# Side-chain replacements in an antibody against a Tse2 toxin domain

How can an antibody grip a site made largely of loops, where charged side chains and exposed backbone lie beside greasy prolines and leucines? Burying a nonpolar group is favorable, but burying a polar one costs it its water and calls for a new partner. The target posing this problem is a Tse2 ADP-ribosyltransferase toxin domain-containing protein from Polyangiaceae. All structures here are computed models, and all binding outcomes are predictions drawn from them, not measurements.

Target: MSASSPKMYRAMIPQPSSTSTPLIPAVGTDGNKLGVRVPPHPRADVHPDSSGNVGPIGEGLSVAPSLRKLPQVLVPERLRDKRPGARGSNTLQVFCLGEGAFVRAPVGDSLELFPTSSSHGVIQPIRTTPVEEYQQHLAATQTLWTVDET

Starting antibody Fv: VH: QVQLQESGPGLVKPSETLSLTCTVSGGSDDNFPTTDGWIRQPPGKGLEWIGSIFPGRHTFYNPSLKSRVTISVDTSKNQFSLKMNSMTAADTAVYYCARASVRYSGDDFYGRYYYFAYWGQGTLVTVSS VL: QSALTQPPSVSGAPGQRVAISCTGSSANLGEAEYIHWYQQLPRTAPKLLIYGNDERPSGVPDRFSGSQSGTSASLVITGLQPEDEADYFCQSYVLSTREFVFGTGTKVTVL

Computed backbone of the complex, before any changes:
Amino acid sequence: MSASSPKMYRAMIPQPSSTSTPLIPAVGTDGNKLGVRVPPHPRADVHPDSSGNVGPIGEGLSVAPSLRKLPQVLVPERLRDKRPGARGSNTLQVFCLGEGAFVRAPVGDSLELFPTSSSHGVIQPIRTTPVEEYQQHLAATQTLWTVDET
Amino acid sequence: QVQLQESGPGLVKPSETLSLTCTVSGGSDDNFPTTDGWIRQPPGKGLEWIGSIFPGRHTFYNPSLKSRVTISVDTSKNQFSLKMNSMTAADTAVYYCARASVRYSGDDFYGRYYYFAYWGQGTLVTVSS
Amino acid sequence: QSALTQPPSVSGAPGQRVAISCTGSSANLGEAEYIHWYQQLPRTAPKLLIYGNDERPSGVPDRFSGSQSGTSASLVITGLQPEDEADYFCQSYVLSTREFVFGTGTKVTVL
Repeated sequence: MSASSPKMYRAMIPQPSSTSTPLIPAVGTDGNKLGVRVPPHPRADVHPDSSGNVGPIGEGLSVAPSLRKLPQVLVPERLRDKRPGARGSNTLQVFCLGEGAFVRAPVGDSLELFPTSSSHGVIQPIRTTPVEEYQQHLAATQTLWTVDET
Repeated sequence: QVQLQESGPGLVKPSETLSLTCTVSGGSDDNFPTTDGWIRQPPGKGLEWIGSIFPGRHTFYNPSLKSRVTISVDTSKNQFSLKMNSMTAADTAVYYCARASVRYSGDDFYGRYYYFAYWGQGTLVTVSS
Repeated sequence: QSALTQPPSVSGAPGQRVAISCTGSSANLGEAEYIHWYQQLPRTAPKLLIYGNDERPSGVPDRFSGSQSGTSASLVITGLQPEDEADYFCQSYVLSTREFVFGTGTKVTVL
């Protein structure tokens, strides 16, 4: 885990149980996984250019600065004491990566946090990158995410 | 508070190029991306989106207009501009610049949508021979 | 050119309820698209009235409400007031193409 990475929260389903602990997020391109949706998906997170590349333009994997800043419908209902109004599926876990301030900053060598508001940011490619490589870079963070539901 | 103001000529001859500039003041923090656009309204008619410029200078245009429209940004002046080639009488309209807000909802895991939260006052452009 | 379809006009007496429909196709108003509404008073710029289907900005009275279902959306004005006489436009944003689509517009007349 990079101690200098911004502290970021995302509700994701855990990888289906192996015997391994701790829980890690499932990798994939569904909205509840560690990965991004692309066109023609109606809720595309990123839009590759005509060469198939994505860049640091404010599109990417959505994250929040804290559990309390996650959308209520994404926070498991069991966590209402931490996030008032939480009504998300209890199959979700709230994962956290990083320790630092929620500001534009590197997440490893290939990714960065780009805040889009006081309650939202994206993990985006730090440079123009083929979308398939960007997905692989996101997937490579899988074991850096830990459950933090406090 | 964000304010937008259109500037440019009010009269354009047929076949010439329209050039408009939108100046943004009271502007937002450099840390948040912006999406800006142009919308026009012929007298007594509805609103027509012309195009928008997204973060990273990515531009998207109304398909019916895209062959003759260019939108650009000058961040040093807090301005974005519209050029529209080959003007005709049918292009006579009030031209608005606008700034979109983006929202991320929890629906379908970060549904996202854009709407024009801030509008300029509009400038009438007449295409007259 | 793919506009969202709105009735050209609706009217009501003060205190009455009027509804304005906004109808699209699955390409420009489907399950992934949100509808926003603008009020345009005579000779002024449009002003945001409803965003995200049903959210009211600060200062918009609760007699204005919005909803969306399928390829159709609705703006409802209850307790119609003389100052509500204006043009109303819906707008969608097609995320996959990054295109903004406006409705054809509805003139509300207060009788």

H: and L: mark the antibody's heavy and light chains, each numbered sequentially; unprefixed residues belong to the target. Each variant is made from, and compared with, the best design so far, called the working design.

## H:Tyr110 to Met and L:Arg98 to Thr

H:Tyr110, in CDR-H3, rests against Ser62, Pro71, Leu74 and His120. L:Arg98 hydrogen-bonds to His47 and forms a salt bridge with Glu59. If the working design acquires Met and Thr here, which way does binding move?

Prediction: Sharply downward. The model finds no reliable placement for the antibody. Losing either the broad ring or the charge pair could be responsible.

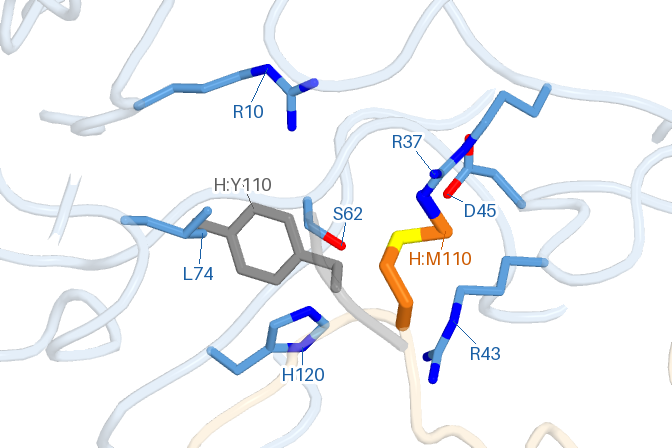
H:Tyr110 to Met near Ser62, Leu74 and His120, with the old side chain gray, the new one orange and target residues blue. Dashes in these pictures mark polar contacts in a single prediction; the text follows the consensus of the predictions, so the two can differ.

## H:Phe32 to Arg and H:Tyr110 to Ser

H:Phe32 lies along Pro115, Thr116 and Ser117, while H:Tyr110 covers the patch around Pro71. What happens to binding with Arg and Ser in their places?

Prediction: It becomes much weaker. Again no dependable complex emerges, plausibly because neither polar side chain can replace a ring's packing.

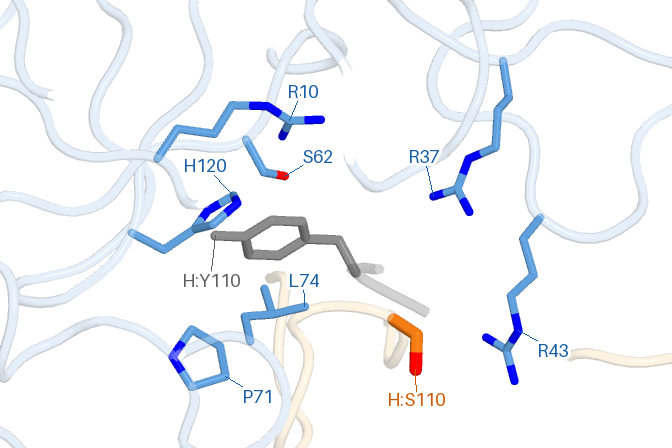
H:Tyr110 to Ser near Ser62, Pro71, Leu74 and His120.

## H:Asp108 to Glu and H:Phe109 to Leu

H:Asp108 pairs with Arg43, and H:Phe109 touches Gly31, Asn32, Leu74 and Leu92. Both make backbone hydrogen bonds to Arg37. Would Glu and Leu make this a poorer binder?

Prediction: Yes, a poorer one. H:Glu108 keeps the salt bridge and both backbone bonds survive, but H:Leu109 packs only against Gly31. The smaller side chain's lost reach is the likelier cause.

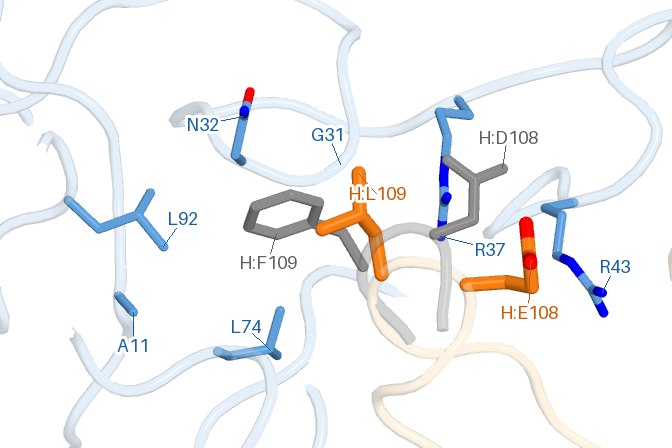
H:Asp108 to Glu and H:Phe109 to Leu among Gly31, Arg37, Arg43, Leu74 and Leu92.

## H:Phe32 to Tyr and H:His58 to Arg

H:Phe32 lines the stretch from Pro115 to Ser117, and H:His58, in CDR-H2, leans on Ile57. Would this variant hurt the antibody's grip?

Prediction: No, it would improve it. H:Tyr32 keeps the ring's contacts and adds a hydrogen bond to the Ser118 backbone. H:Arg58 stays against Ile57 and reaches Glu59 for a salt bridge. Either addition could help, and both enter the working design.

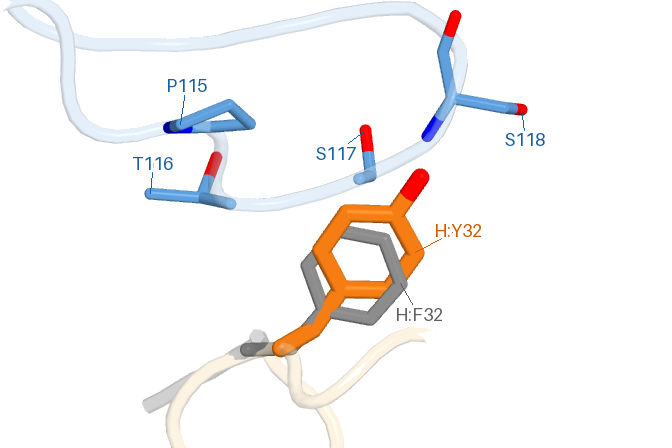
H:Phe32 to Tyr beside Pro115, Thr116, Ser117 and Ser118.

## H:Pro55 to Asn and H:Asp108 to Leu

H:Pro55 only grazes Ile57, whereas H:Asp108 holds its salt bridge with Arg43. Should these replacements be avoided?

Prediction: No, they boost binding. H:Asn55 hydrogen-bonds to the Pro56 backbone and packs against Ile57 and Phe114, while H:Arg58 gains a bond to the His47 backbone. H:Leu108 gives up the salt bridge but keeps its contacts with Arg43 and Arg37, so that charge pair appears dispensable. Both replacements are carried forward.

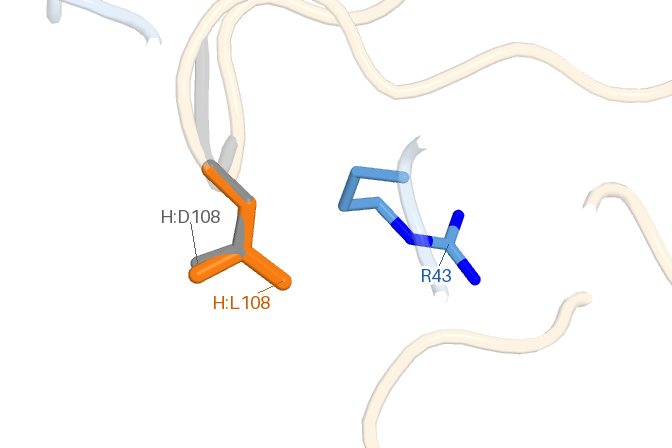
H:Asp108 to Leu beside Arg43.

## H:Val102 to Leu and L:Glu31 to Asp

Neither original residue touches the target consistently. With Leu and Asp installed, in which direction would binding move?

Prediction: Probably nowhere; it stays about flat. H:Leu102 reaches Thr116 and L:Asp31 brushes Arg43, but contacts elsewhere fade, including the salt bridge from H:Arg112 to Glu59. Gains and losses may cancel, and the working design is unchanged.

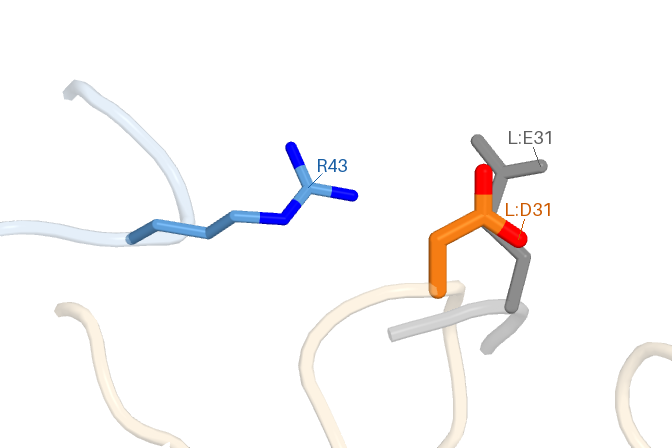
L:Glu31 to Asp near Arg43.

## H:Tyr32 to Asn and H:Phe109 to Lys

H:Tyr32 spans Pro115 to Ser118, and H:Phe109 reaches Leu74 and Leu92. What becomes of binding if we go with Asn and Lys?

Prediction: It weakens greatly. No convincing bound arrangement remains. Two rings disappear together, and a lysine charge probably suits the leucine surface poorly.

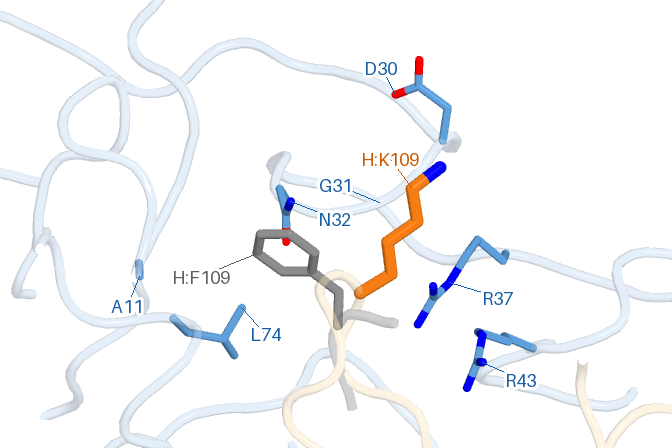
H:Phe109 to Lys near Gly31, Asn32, Arg37 and Leu74.

## H:Asn55 to Pro and H:Tyr110 to Gly

H:Asn55 bonds to the Pro56 backbone, and H:Tyr110 sits against Pro71 and Leu74. Suppose Pro and Gly were present. Would the antibody bind less well?

Prediction: Yes, far less well. The antibody shifts, H:Pro55 scarcely meets Ile57, and H:Gly110 offers only a backbone bond to Arg37. Since earlier designs accommodate H:Pro55, the missing ring is the stronger suspect.

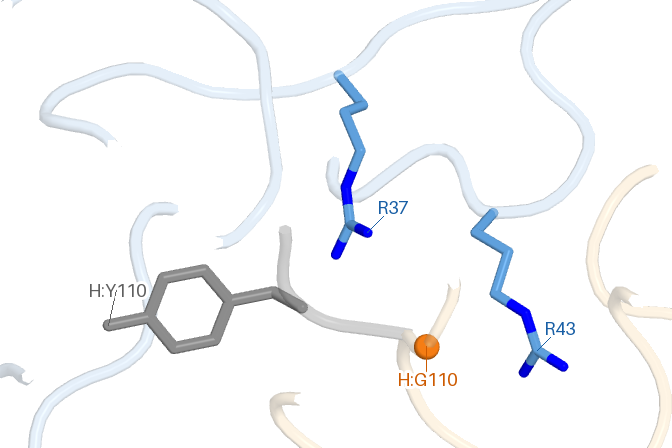
H:Tyr110 to Gly near Arg37 and Arg43, with the old binder superimposed on the new pose.

## L:Ser96 to His and L:Thr97 to Lys

In CDR-L3, L:Ser96 makes a backbone hydrogen bond to His47, which L:Thr97 only skims. Would this pair loosen the antibody's hold?

Prediction: No, binding should hold roughly steady. L:His96 keeps the bond and adds packing against Pro40 and Pro42, while L:Lys97 stays peripheral. Lost links from H:Arg58 to His47 and L:Glu33 to Arg43 may offset the gain. Neither replacement is kept.

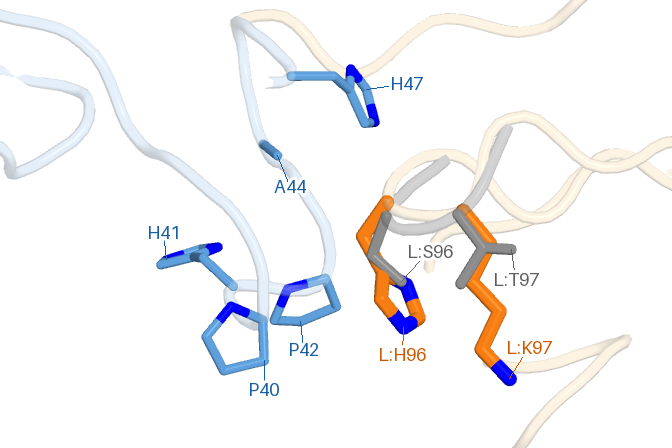
L:Ser96 to His and L:Thr97 to Lys near Pro40, Pro42 and His47.

## H:Pro33 to Gly and H:Phe109 to Trp

H:Pro33 contacts Gly58, Phe114 and Thr116, while H:Phe109 sits among Gly31, Asn32, Leu74 and Leu92. Is this combination one to avoid?

Prediction: Yes, binding drops steeply. The complex rearranges, with H:Trp109 moving onto the Ser62, Pro71 and His120 patch and H:Gly33 making only glancing contact. The larger ring may not fit the original site, and glycine may loosen CDR-H1.

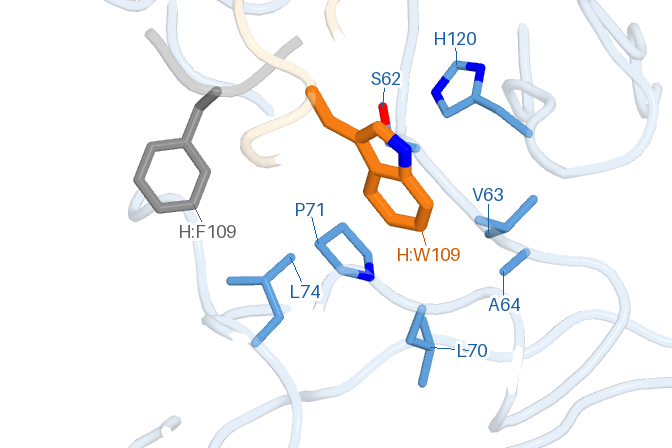
H:Phe109 to Trp near Ser62, Pro71, Leu74 and His120, with the old binder superimposed on the new pose.

## H:Arg57 to Tyr and L:Ser96 to Leu

H:Arg57 rests on Pro56 and Ile57, and L:Ser96 bonds to His47 through the backbone. Where would Tyr and Leu take binding?

Prediction: Most likely nowhere. H:Tyr57 covers the same residues, and L:Leu96 keeps the bond while adding Pro39 and Pro40. As with L:His96, the links from H:Arg58 to His47 and L:Glu33 to Arg43 lapse, suggesting a similar trade. The working design stands.

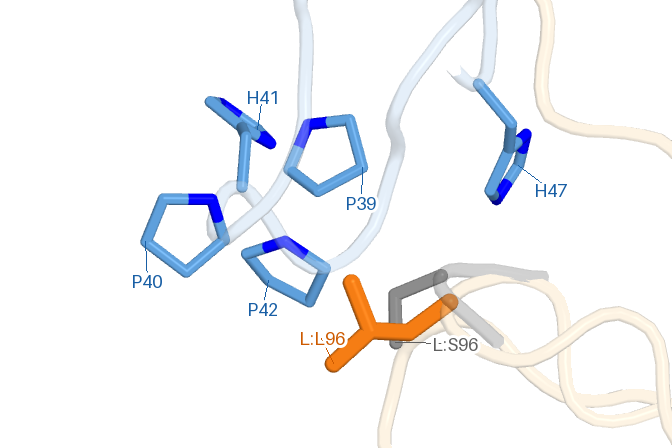
L:Ser96 to Leu near Pro39, Pro40 and His47.

## H:Arg103 to Lys and L:Arg98 to His

H:Arg103 has no lasting target contact. L:Arg98 lies against His47 and pairs with Glu59. What happens to binding with Lys and His?

Prediction: It improves. L:His98 packs against His47 and hydrogen-bonds to both it and Glu59, and H:Phe54 and L:Leu95 gain contacts. H:Lys103 still makes no regular contact, so the histidine's compact polar ring is the likelier explanation, though it is not tested alone. Both join the working design.

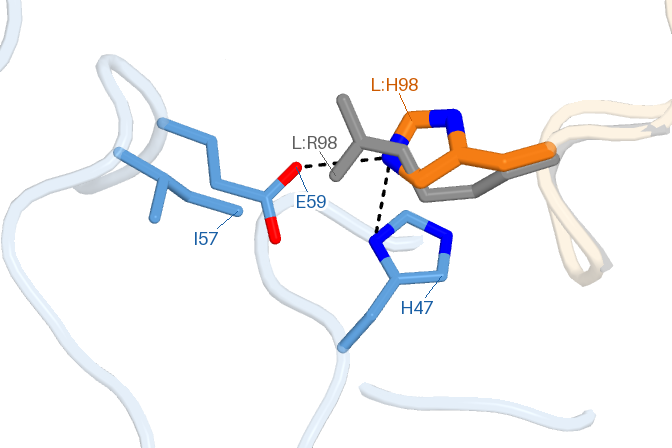
L:Arg98 to His near His47, Ile57 and Glu59.

## H:Pro33 to Met and H:Arg112 to Ile

H:Pro33 nestles by Gly58, Phe114 and Thr116. H:Arg112 bonds to the backbone of Ala44 and Asp45 and pairs with Glu59. Would Met and Ile yield a poorer binder?

Prediction: Yes, a much poorer one. H:Met33 retains proline's partners, but H:Ile112 loses hold of the target, the antibody shifts, and H:Asn55 loses its bond to Pro56. Isoleucine's inability to replace arginine's hydrogen bonds probably matters, although proline's rigidity may too.

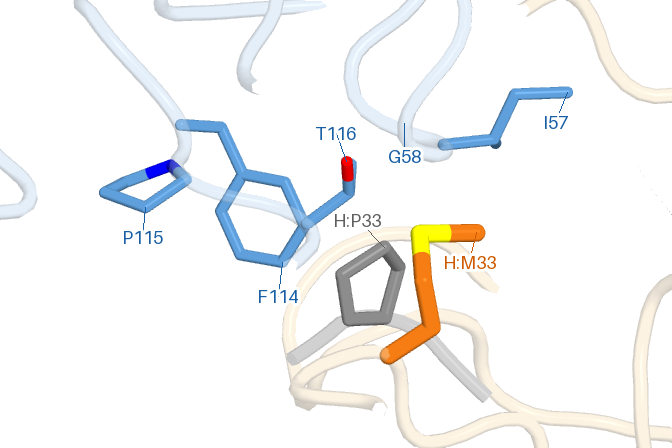
H:Pro33 to Met near Gly58, Phe114 and Thr116.

## H:Phe109 to Trp and H:Tyr110 to Gly

These neighboring rings share Leu74, with H:Phe109 extending to Leu92 and H:Tyr110 to Ser62, Pro71 and His120. Would this variant hurt the grip?

Prediction: Yes, it would weaken it severely. In a shifted complex, H:Trp109 takes over the tyrosine's patch and abandons Gly31, Asn32 and Leu92, while H:Gly110 hardly touches anything. One large ring apparently cannot do the work of two.

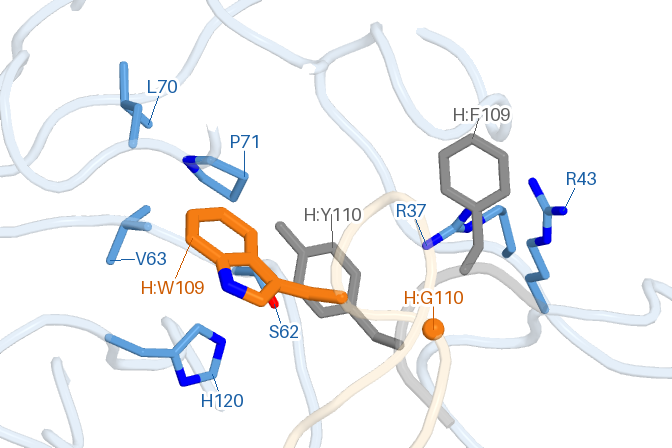
H:Phe109 to Trp and H:Tyr110 to Gly near Ser62, Pro71 and His120, with the old binder superimposed on the new pose.

## What the target asks of a binder

The best design carries H:Phe32 to Tyr, H:Pro55 to Asn, H:His58 to Arg, H:Arg103 to Lys, H:Asp108 to Leu and L:Arg98 to His. Its interface is modeled with confidence, and it is predicted to bind far better than the starting antibody.

Final sequence: VH: QVQLQESGPGLVKPSETLSLTCTVSGGSDDNYPTTDGWIRQPPGKGLEWIGSIFNGRRTFYNPSLKSRVTISVDTSKNQFSLKMNSMTAADTAVYYCARASVKYSGDLFYGRYYYFAYWGQGTLVTVSS VL: QSALTQPPSVSGAPGQRVAISCTGSSANLGEAEYIHWYQQLPRTAPKLLIYGNDERPSGVPDRFSGSQSGTSASLVITGLQPEDEADYFCQSYVLSTHEFVFGTGTKVTVL

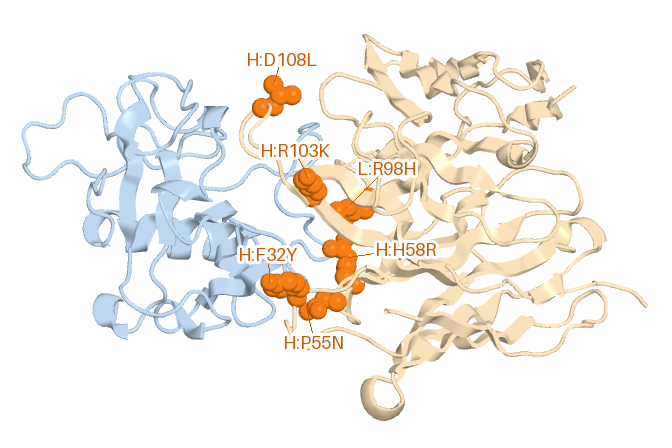
The final complex, with the target pale blue, the binder pale orange and side chains that differ from the start as orange spheres.

Because replacements come in pairs, preferences at single positions are inferences. The predictions favor an aromatic core of H:Phe109 and H:Tyr110 around Leu74, with H:Tyr32 and H:Pro33 against the stretch from Phe114 to Ser118. Around this core they favor side chains that hydrogen-bond to exposed target backbone: H:Asn55 to Pro56, H:Arg58 to His47, and H:Arg112 to Ala44 and Asp45. L:His98 suits His47 and Glu59, while Arg43 accepts nonpolar packing from H:Leu108.

Extra contacts from H:Leu102 or a larger residue at L:96 bring no clear predicted gain. The predictions argue against shrinking or charging the core rings, enlarging H:Phe109 to Trp, or replacing H:Pro33 and H:Arg112.